# Fitting an antibody to a DUF1858 protein

A lone tryptophan, sitting in a loop, was the most distinctive residue of this site. It belonged to our target, a DUF1858 domain-containing protein from a Bacteroidota bacterium, and shared the surface with several acidic side chains.

The target sequence: MNRPITAEMDLEDVASITPKAIRLLTERNIVCIACGTPLWKTVGEAIQDAGLDNVDVIVAEVNAELAAVE

The starting antibody Fv: VH: QVQLQQPGAELVKPGASVKLSCKASGYIFTNYDIHWVKQRPGHGLEWIGEIDPKDGTTNYNEKIQKKATLTADKSSSTAFMQLSSLTSEDSAVYYCARNRGKHVTDVWGAGTTVTVSS VL: DILLTQSPAILSVSPGERVSFSCRASQSVGYDLHWYQQRTNGSPRLLIKYADLLHSGIPSRFSGSGSGTDFTLSINSVESEDIANYYCQQADSLPFTFGSGTKLEIK

Co-folded model of the target and the binder:
Amino acid sequence: MNRPITAEMDLEDVASITPKAIRLLTERNIVCIACGTPLWKTVGEAIQDAGLDNVDVIVAEVNAELAAVE
Amino acid sequence: QVQLQQPGAELVKPGASVKLSCKASGYIFTNYDIHWVKQRPGHGLEWIGEIDPKDGTTNYNEKIQKKATLTADKSSSTAFMQLSSLTSEDSAVYYCARNRGKHVTDVWGAGTTVTVSS
Amino acid sequence: DILLTQSPAILSVSPGERVSFSCRASQSVGYDLHWYQQRTNGSPRLLIKYADLLHSGIPSRFSGSGSGTDFTLSINSVESEDIANYYCQQADSLPFTFGSGTKLEIK
């Protein structure tokens, strides 16, 4: 199931609800997991910590891929 | 142990103001928003507003904005809600709670019972 | 404001029975709905987040389902410690609102 994500969601919850989103974020060089567990961050914080300023754009792109990919 | 400590009761007169405290312990205070919820018998739970203790940003329920002012003190890990121009309709239990994510509220204080009486 | 209507107002069941709590939103909230338990003289306690994700430390007899406007909280086998009021809360849009509550009684 590919439920959309938001910038406010914790990565731990995203990993439980929409694990494909973790893969899509990681493909963009956004670190979501360390030592096999989700980092203590929201989606938005992970994007910002990767040095990316366009949080809303990246979330929209990931959600578009979640909707398209089966 | 994560806790939000609230005083148990406040007795105030109509027209006065009260400042309710919510002291956080056992976690990094600035990692979570603090929300305030009013509970009155017969009226259920009503969201008052929230504050991000990192920068002081607030959101209020439109109806409560005239009554409540939210602040946070990072140095004491304490959130505050000041209620002004009190009437009997403000008699209620007031909870502070922390949230993260999309308003996921995982820890609640025990509540402060405010009684407005002449 | 998004109105959350919980029904019925009171559920009265025997221990071990399955119960379901209904929450209906006046407009779609997607999956942004959380469930709380409040025992007499207690604070609310988070049970279910995002419609169906069980919160850490909550017994597996609790479950949630639904999306959009119709949501259900279920207890597979009611225990005496489950006597409480149950509230849904939407987190889709400001102001965040709570349902009217359903009281669970054990007969």

All structures and binding effects here were predicted by computer, and none was measured. H: and L: mark the antibody's heavy and light chains, each numbered sequentially, while target residues carry no prefix.

At the start, H:Tyr32 lay against that tryptophan, Trp40. In CDR-H3, H:Arg100 also packed on Trp40 and formed salt bridges with Asp10 and Glu45. On the light chain, L:Tyr31, L:Tyr50 and L:Asp52 surrounded Arg3, while L:Lys49, L:Tyr50 and L:Leu53 met the helix bearing Asp13, Ser16 and Ile17. Each variant was built on, and compared with, the best design so far, which we call the parent sequence.

## 1. H:G101P and L:L53F

Once H:G101P and L:L53F were made, the antibody was predicted to grip far more loosely than the parent sequence. H:Gly101 in CDR-H3 had grazed Glu8, Met9 and Asp10, and L:Leu53 in CDR-L2 had rested on Asp13, Ser16 and Ile17. No reliable pose emerged. Proline restricts a backbone and phenylalanine adds bulk, so either could have interfered.

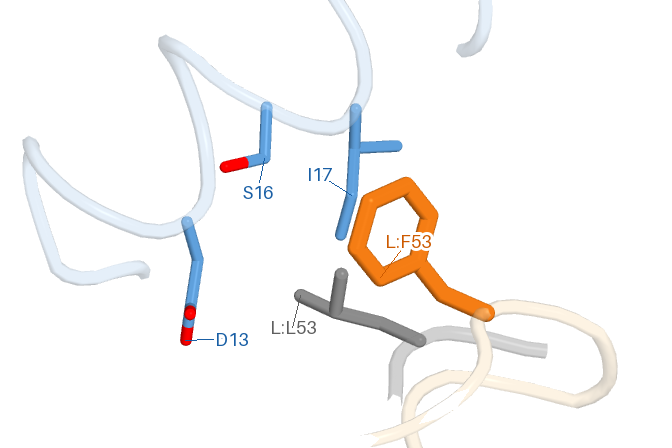
L:L53F beside Asp13, Ser16 and Ile17, with the old side chain gray, the new one orange and target residues blue. The close-ups each come from a single predicted structure, whose polar contacts are dashed; the text counts only contacts that most of the models share.

## 2. H:K102R

When H:K102R was modeled, the complex was greatly destabilized. The CDR-H3 lysine had packed on Thr6, whereas arginine only brushed Glu8, against which H:His103 now settled. Since the charge was unchanged, the broader tip of arginine may have been the difficulty.

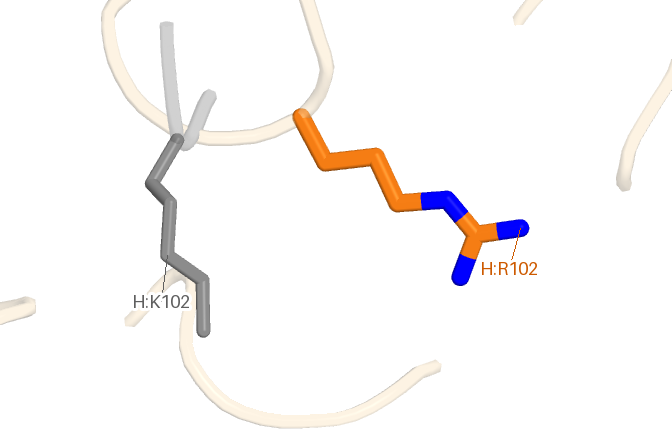
H:K102R, with the old binder laid onto the new pose and no target residue close enough to draw.

## 3. H:R100S

One would have expected the H:R100S variant to bind more weakly than the parent sequence. Serine hardly reached Asp10, giving up arginine's salt bridges and its packing on Trp40, and H:Tyr32 lost Trp40 too. A long, positive side chain apparently suited this mix of acids and an aromatic ring.

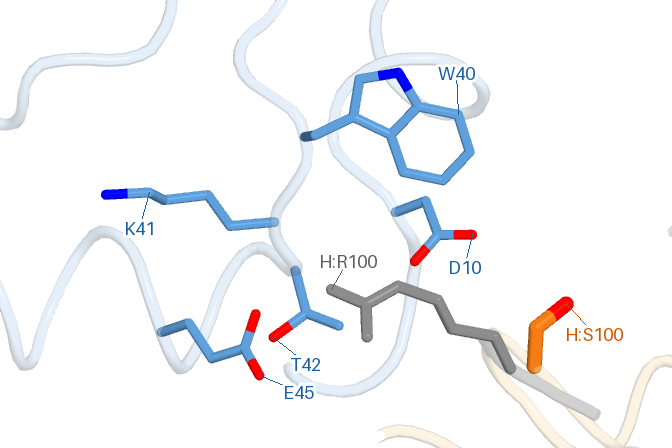
H:R100S with Asp10, Trp40, Lys41, Thr42 and Glu45.

## 4. L:L53Y

The computed verdict on L:L53Y was a probable severe impairment. Tyrosine kept Ser16 and Ile17 but lost Asp13. Elsewhere, L:Lys49 stopped packing on Asp13, H:Lys102 left Thr6, and H:Arg100 lost its bridge to Glu45. The larger ring may have shifted the whole antibody.

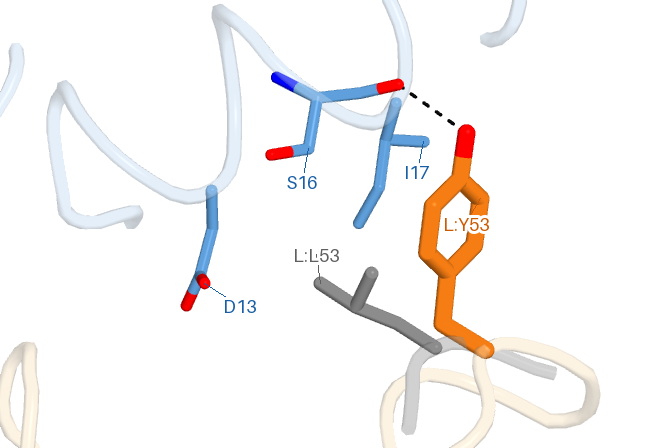
L:L53Y with Asp13, Ser16 and Ile17.

## 5. L:Y31H and L:D52E

Together, L:Y31H and L:D52E appeared highly detrimental to predicted binding. L:Tyr31 in CDR-L1 had packed on Arg3, and L:Asp52 in CDR-L2 had paired with its charge. A smaller ring and a longer acid might each have disturbed that arrangement, but the variant had no dependable pose to inspect.

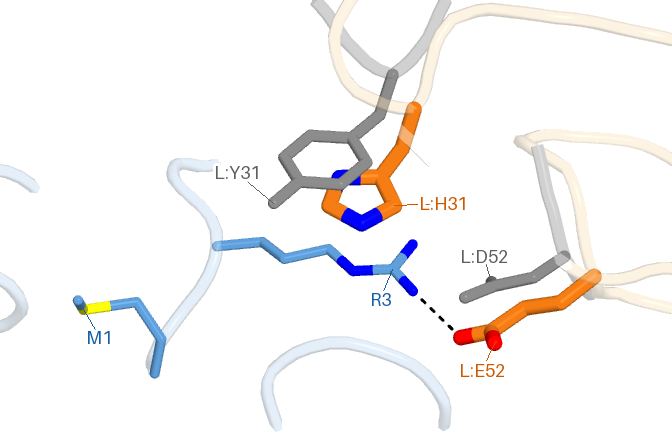
L:Y31H and L:D52E with Met1 and Arg3.

## 6. H:G101D

With H:G101D in place, the predicted grip was much looser, and no convincing complex formed. Replacing glycine added both bulk and negative charge near Glu8 and Asp10, so crowding and repulsion were both plausible causes.

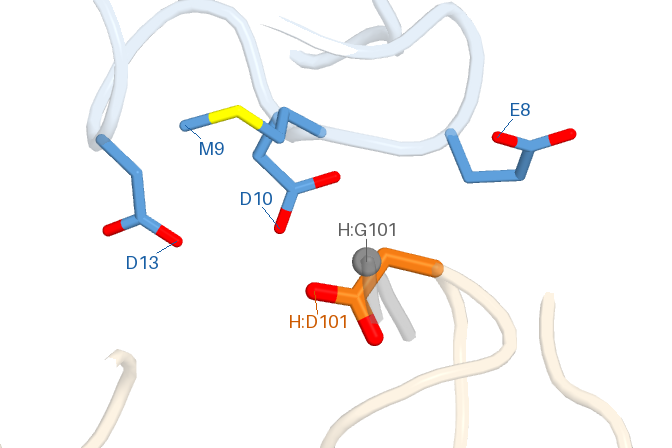
H:G101D with Glu8, Met9, Asp10 and Asp13.

## 7. H:Y32L

Modeling H:Y32L stabilized the complex, and this variant became the parent sequence. Leucine, in CDR-H1, touched Trp40 only lightly where tyrosine had packed against it. H:Arg100 switched a salt bridge from Glu45 to Glu12, and H:Lys102 left Thr6. The smaller side chain may have let CDR-H3 settle differently, though the contacts alone did not explain the gain.

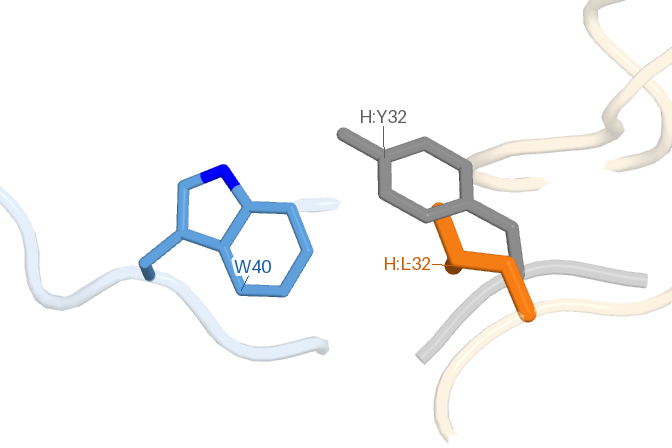
H:Y32L with Trp40.

## 8. L:L53G

The L:L53G variant was expected to bind far more weakly than its parent, and it found no trustworthy pose. Glycine removed the side chain that had covered Asp13, Ser16 and Ile17, presumably sacrificing the nonpolar fit against that helix.

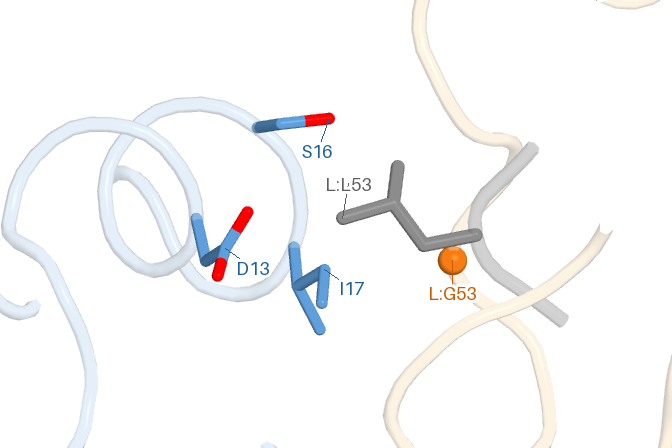
L:L53G with Asp13, Ser16 and Ile17.

## 9. H:G101D and L:Y50H

For H:G101D with L:Y50H, the prediction was a probable major impairment. L:Tyr50 in CDR-L2 had packed on Met9, Asp13 and Ile17 and made a backbone hydrogen bond with Arg3. Histidine offered less nonpolar surface, but the pose was unresolved. Because H:G101D had already done badly alone, this said little about histidine.

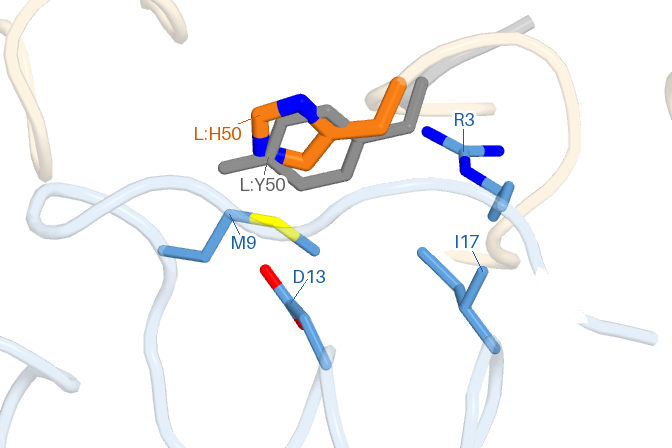
L:Y50H with Arg3, Met9, Asp13 and Ile17.

## 10. L:Y31F and L:L53A

In the model, L:Y31F with L:L53A appeared very harmful to binding. Phenylalanine still packed on Arg3, as tyrosine had, while alanine retained Ile17 but lost Asp13 and Ser16. That made the shortened side chain the likelier cause, although the substitutions were not tested separately.

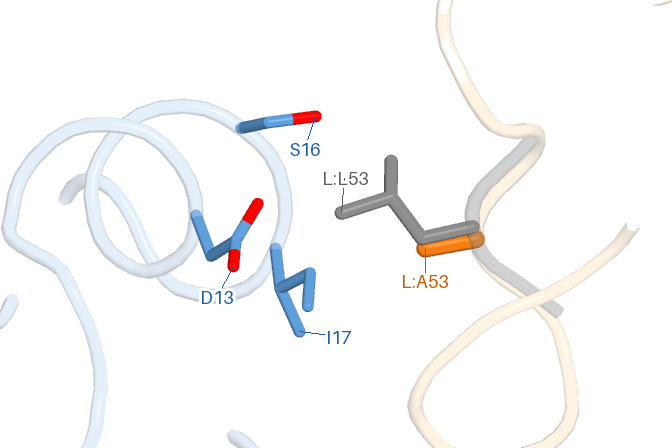
L:L53A with Asp13, Ser16 and Ile17.

## 11. H:R100G and L:K49E

Once H:R100G and L:K49E were introduced, the computed hold weakened drastically, leaving no credible pose. Glycine removed the arginine that had bridged Asp10 and Glu12 and leaned on Trp40. Glutamate reversed the charge of the framework lysine paired with Asp13. Both changes probably made the antibody a poorer match for this acidic surface.

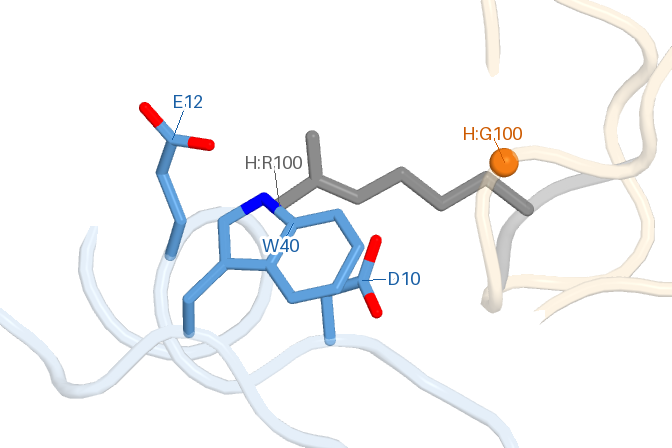
H:R100G with Asp10, Glu12 and Trp40, the variant laid onto the earlier design's pose.

## 12. H:K102R

When H:K102R was modeled on the parent carrying H:Leu32, the complex was again strongly destabilized. Lysine had by now been packing on Glu8. Arginine formed a salt bridge there and packed on Thr6 and Met9. These contacts looked attractive and did not account for the loss.

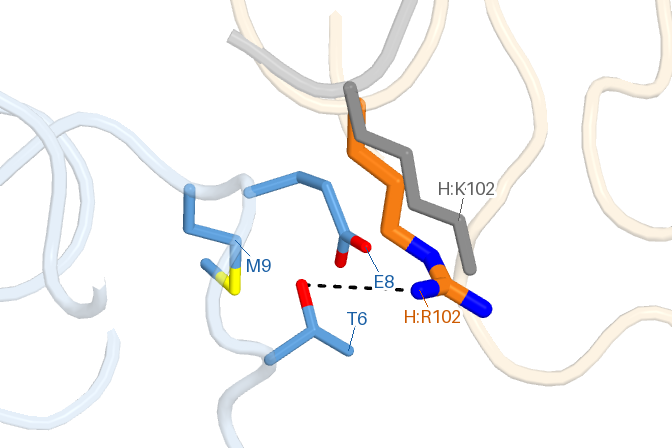
H:K102R with Thr6, Glu8 and Met9.

## 13. L:L53R

One would have expected much weaker binding from L:L53R. Yet arginine preserved leucine's packing, adding a salt bridge to Asp13 and a hydrogen bond to Ser16. Perhaps those bonds could not repay the cost of taking a charged group out of water. Alongside the other replacements, this suggested that leucine's size and nonpolar shape both mattered.

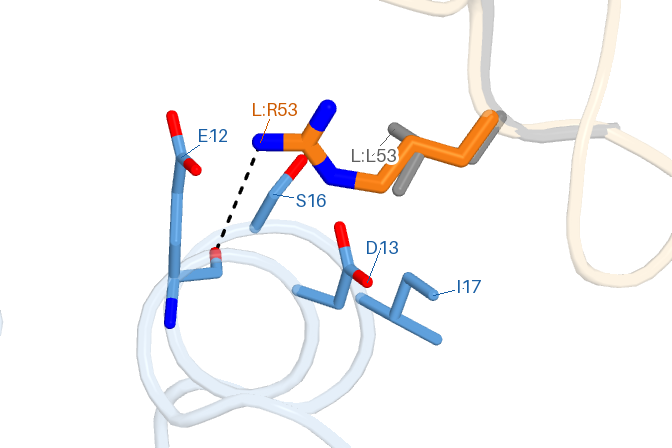
L:L53R with Glu12, Asp13, Ser16 and Ile17.

## 14. H:G101S

H:G101S registered as a probable large impairment in the calculation. Glycine had only skimmed Glu8 and Asp10, and serine gained a hydrogen bond to Asp10. That bond did not explain the result, but the loop may have needed a backbone shape most accessible to glycine.

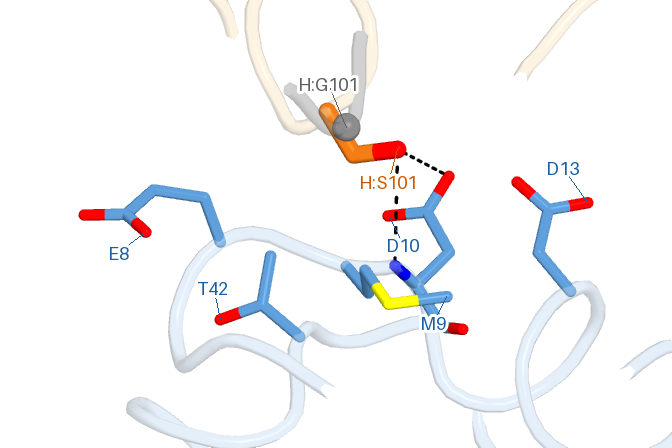
H:G101S with Glu8, Met9, Asp10, Asp13 and Thr42.

## 15. H:G101R

H:G101R appeared severely detrimental to modeled binding, with no settled pose. A positive charge might have suited nearby Glu8 and Asp10, yet acidic, neutral and basic replacements had now all fared poorly. Limited space or backbone geometry therefore seemed a better explanation than charge.

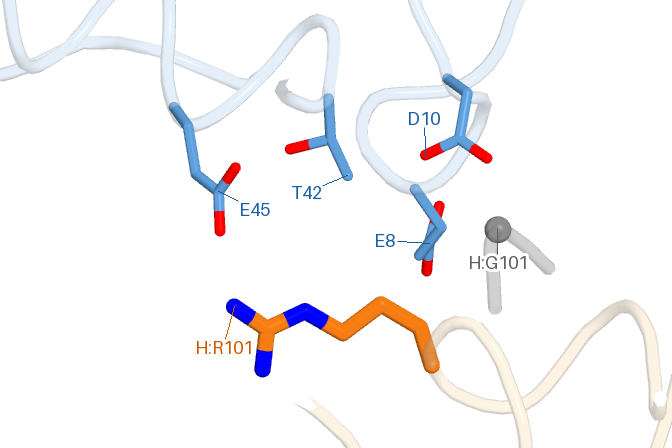
H:G101R with Glu8, Asp10, Thr42 and Glu45, the variant laid onto the earlier design's pose.

## 16. H:D33Y and H:K102R

After H:D33Y and H:K102R were made, the antibody was predicted to hold on far more loosely. H:Asp33 in CDR-H1 had made no consistent target contact, while H:Lys102 had rested on Glu8. The new pose was uncertain, and since H:K102R was damaging alone, the tyrosine's contribution remained unknown.

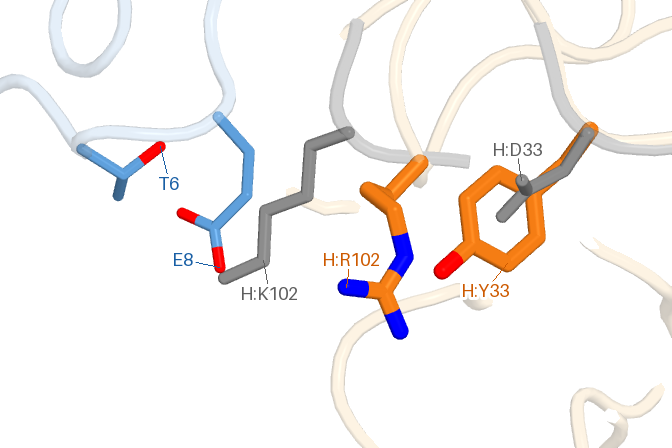
H:K102R and H:D33Y with Thr6 and Glu8, the variant laid onto the earlier design's pose.

## 17. H:N31K and H:V104T

When H:N31K and H:V104T were modeled, the complex was stabilized, and both entered the parent sequence. In CDR-H1, asparagine had just grazed Trp40. Lysine packed on the ring and formed a salt bridge with Glu45, the acid H:Arg100 had earlier released. Neither valine nor threonine at H:104 steadily contacted the target, and L:Lys49 lost its packing on Asp13. Lysine's long stem and charged tip offered a plausible explanation, but an indirect effect of threonine could not be excluded.

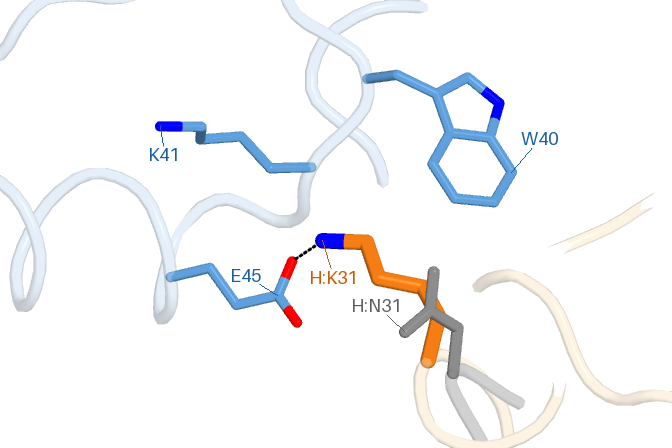
H:N31K with Trp40, Lys41 and Glu45.

## 18. L:Y31N

The L:Y31N variant was expected to bind more weakly than its parent. Asparagine still packed on Arg3 and added a hydrogen bond to it, while H:Lys31 gained one to the Trp40 backbone. The contacts did not explain the decline, although an aromatic face may have suited Arg3 better than a small amide.

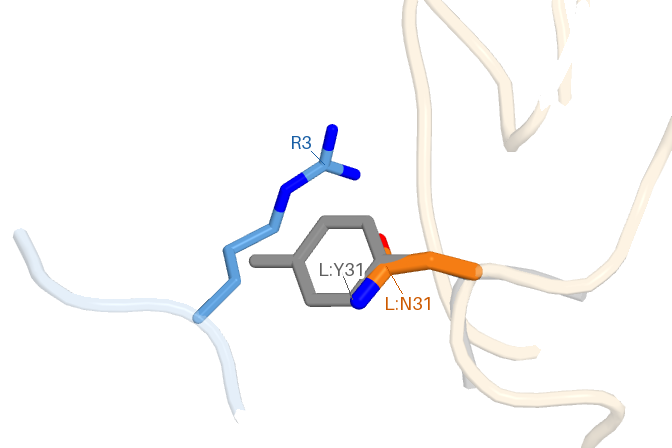
L:Y31N with Arg3.

## What the predictions favored

The best design came from variant 17 and carried H:N31K, H:Y32L and H:V104T. It was predicted to bind far better than the starting antibody, with a confidently modeled interface.

The final sequence: VH: QVQLQQPGAELVKPGASVKLSCKASGYIFTKLDIHWVKQRPGHGLEWIGEIDPKDGTTNYNEKIQKKATLTADKSSSTAFMQLSSLTSEDSAVYYCARNRGKHTTDVWGAGTTVTVSS VL: DILLTQSPAILSVSPGERVSFSCRASQSVGYDLHWYQQRTNGSPRLLIKYADLLHSGIPSRFSGSGSGTDFTLSINSVESEDIANYYCQQADSLPFTFGSGTKLEIK

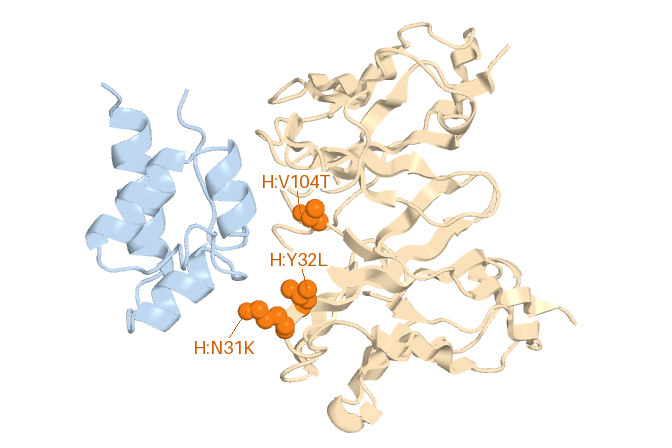
The whole final complex, with the target pale blue, the binder pale orange and the side chains that differ from the start as orange spheres.

Around Trp40, the predictions favored long, positive side chains able to pack on the ring while reaching an acid: H:Arg100 for Asp10 and Glu12 and, more tentatively, H:Lys31 for Glu45. Beside them, leucine was preferred to tyrosine at H:32, and it packed on Trp40 in the final model. Near Glu8, they favored glycine at H:101 and lysine at H:102.

On the light chain, the favored design held Arg3 between an aromatic ring at L:31 and an acid at L:52. It paired L:Lys49 with Asp13 and laid L:Tyr50 across Met9, Asp13 and Ile17, although L:49, L:50 and L:52 were never changed alone. Against the helix, L:53 called for a medium-sized, nonpolar leucine.

The predictions argued against shortening H:Arg100, adding a side chain at H:101, putting arginine at H:102, or making L:53 smaller, aromatic or positively charged. An extra hydrogen bond or salt bridge was not enough reason to replace a residue that already fitted.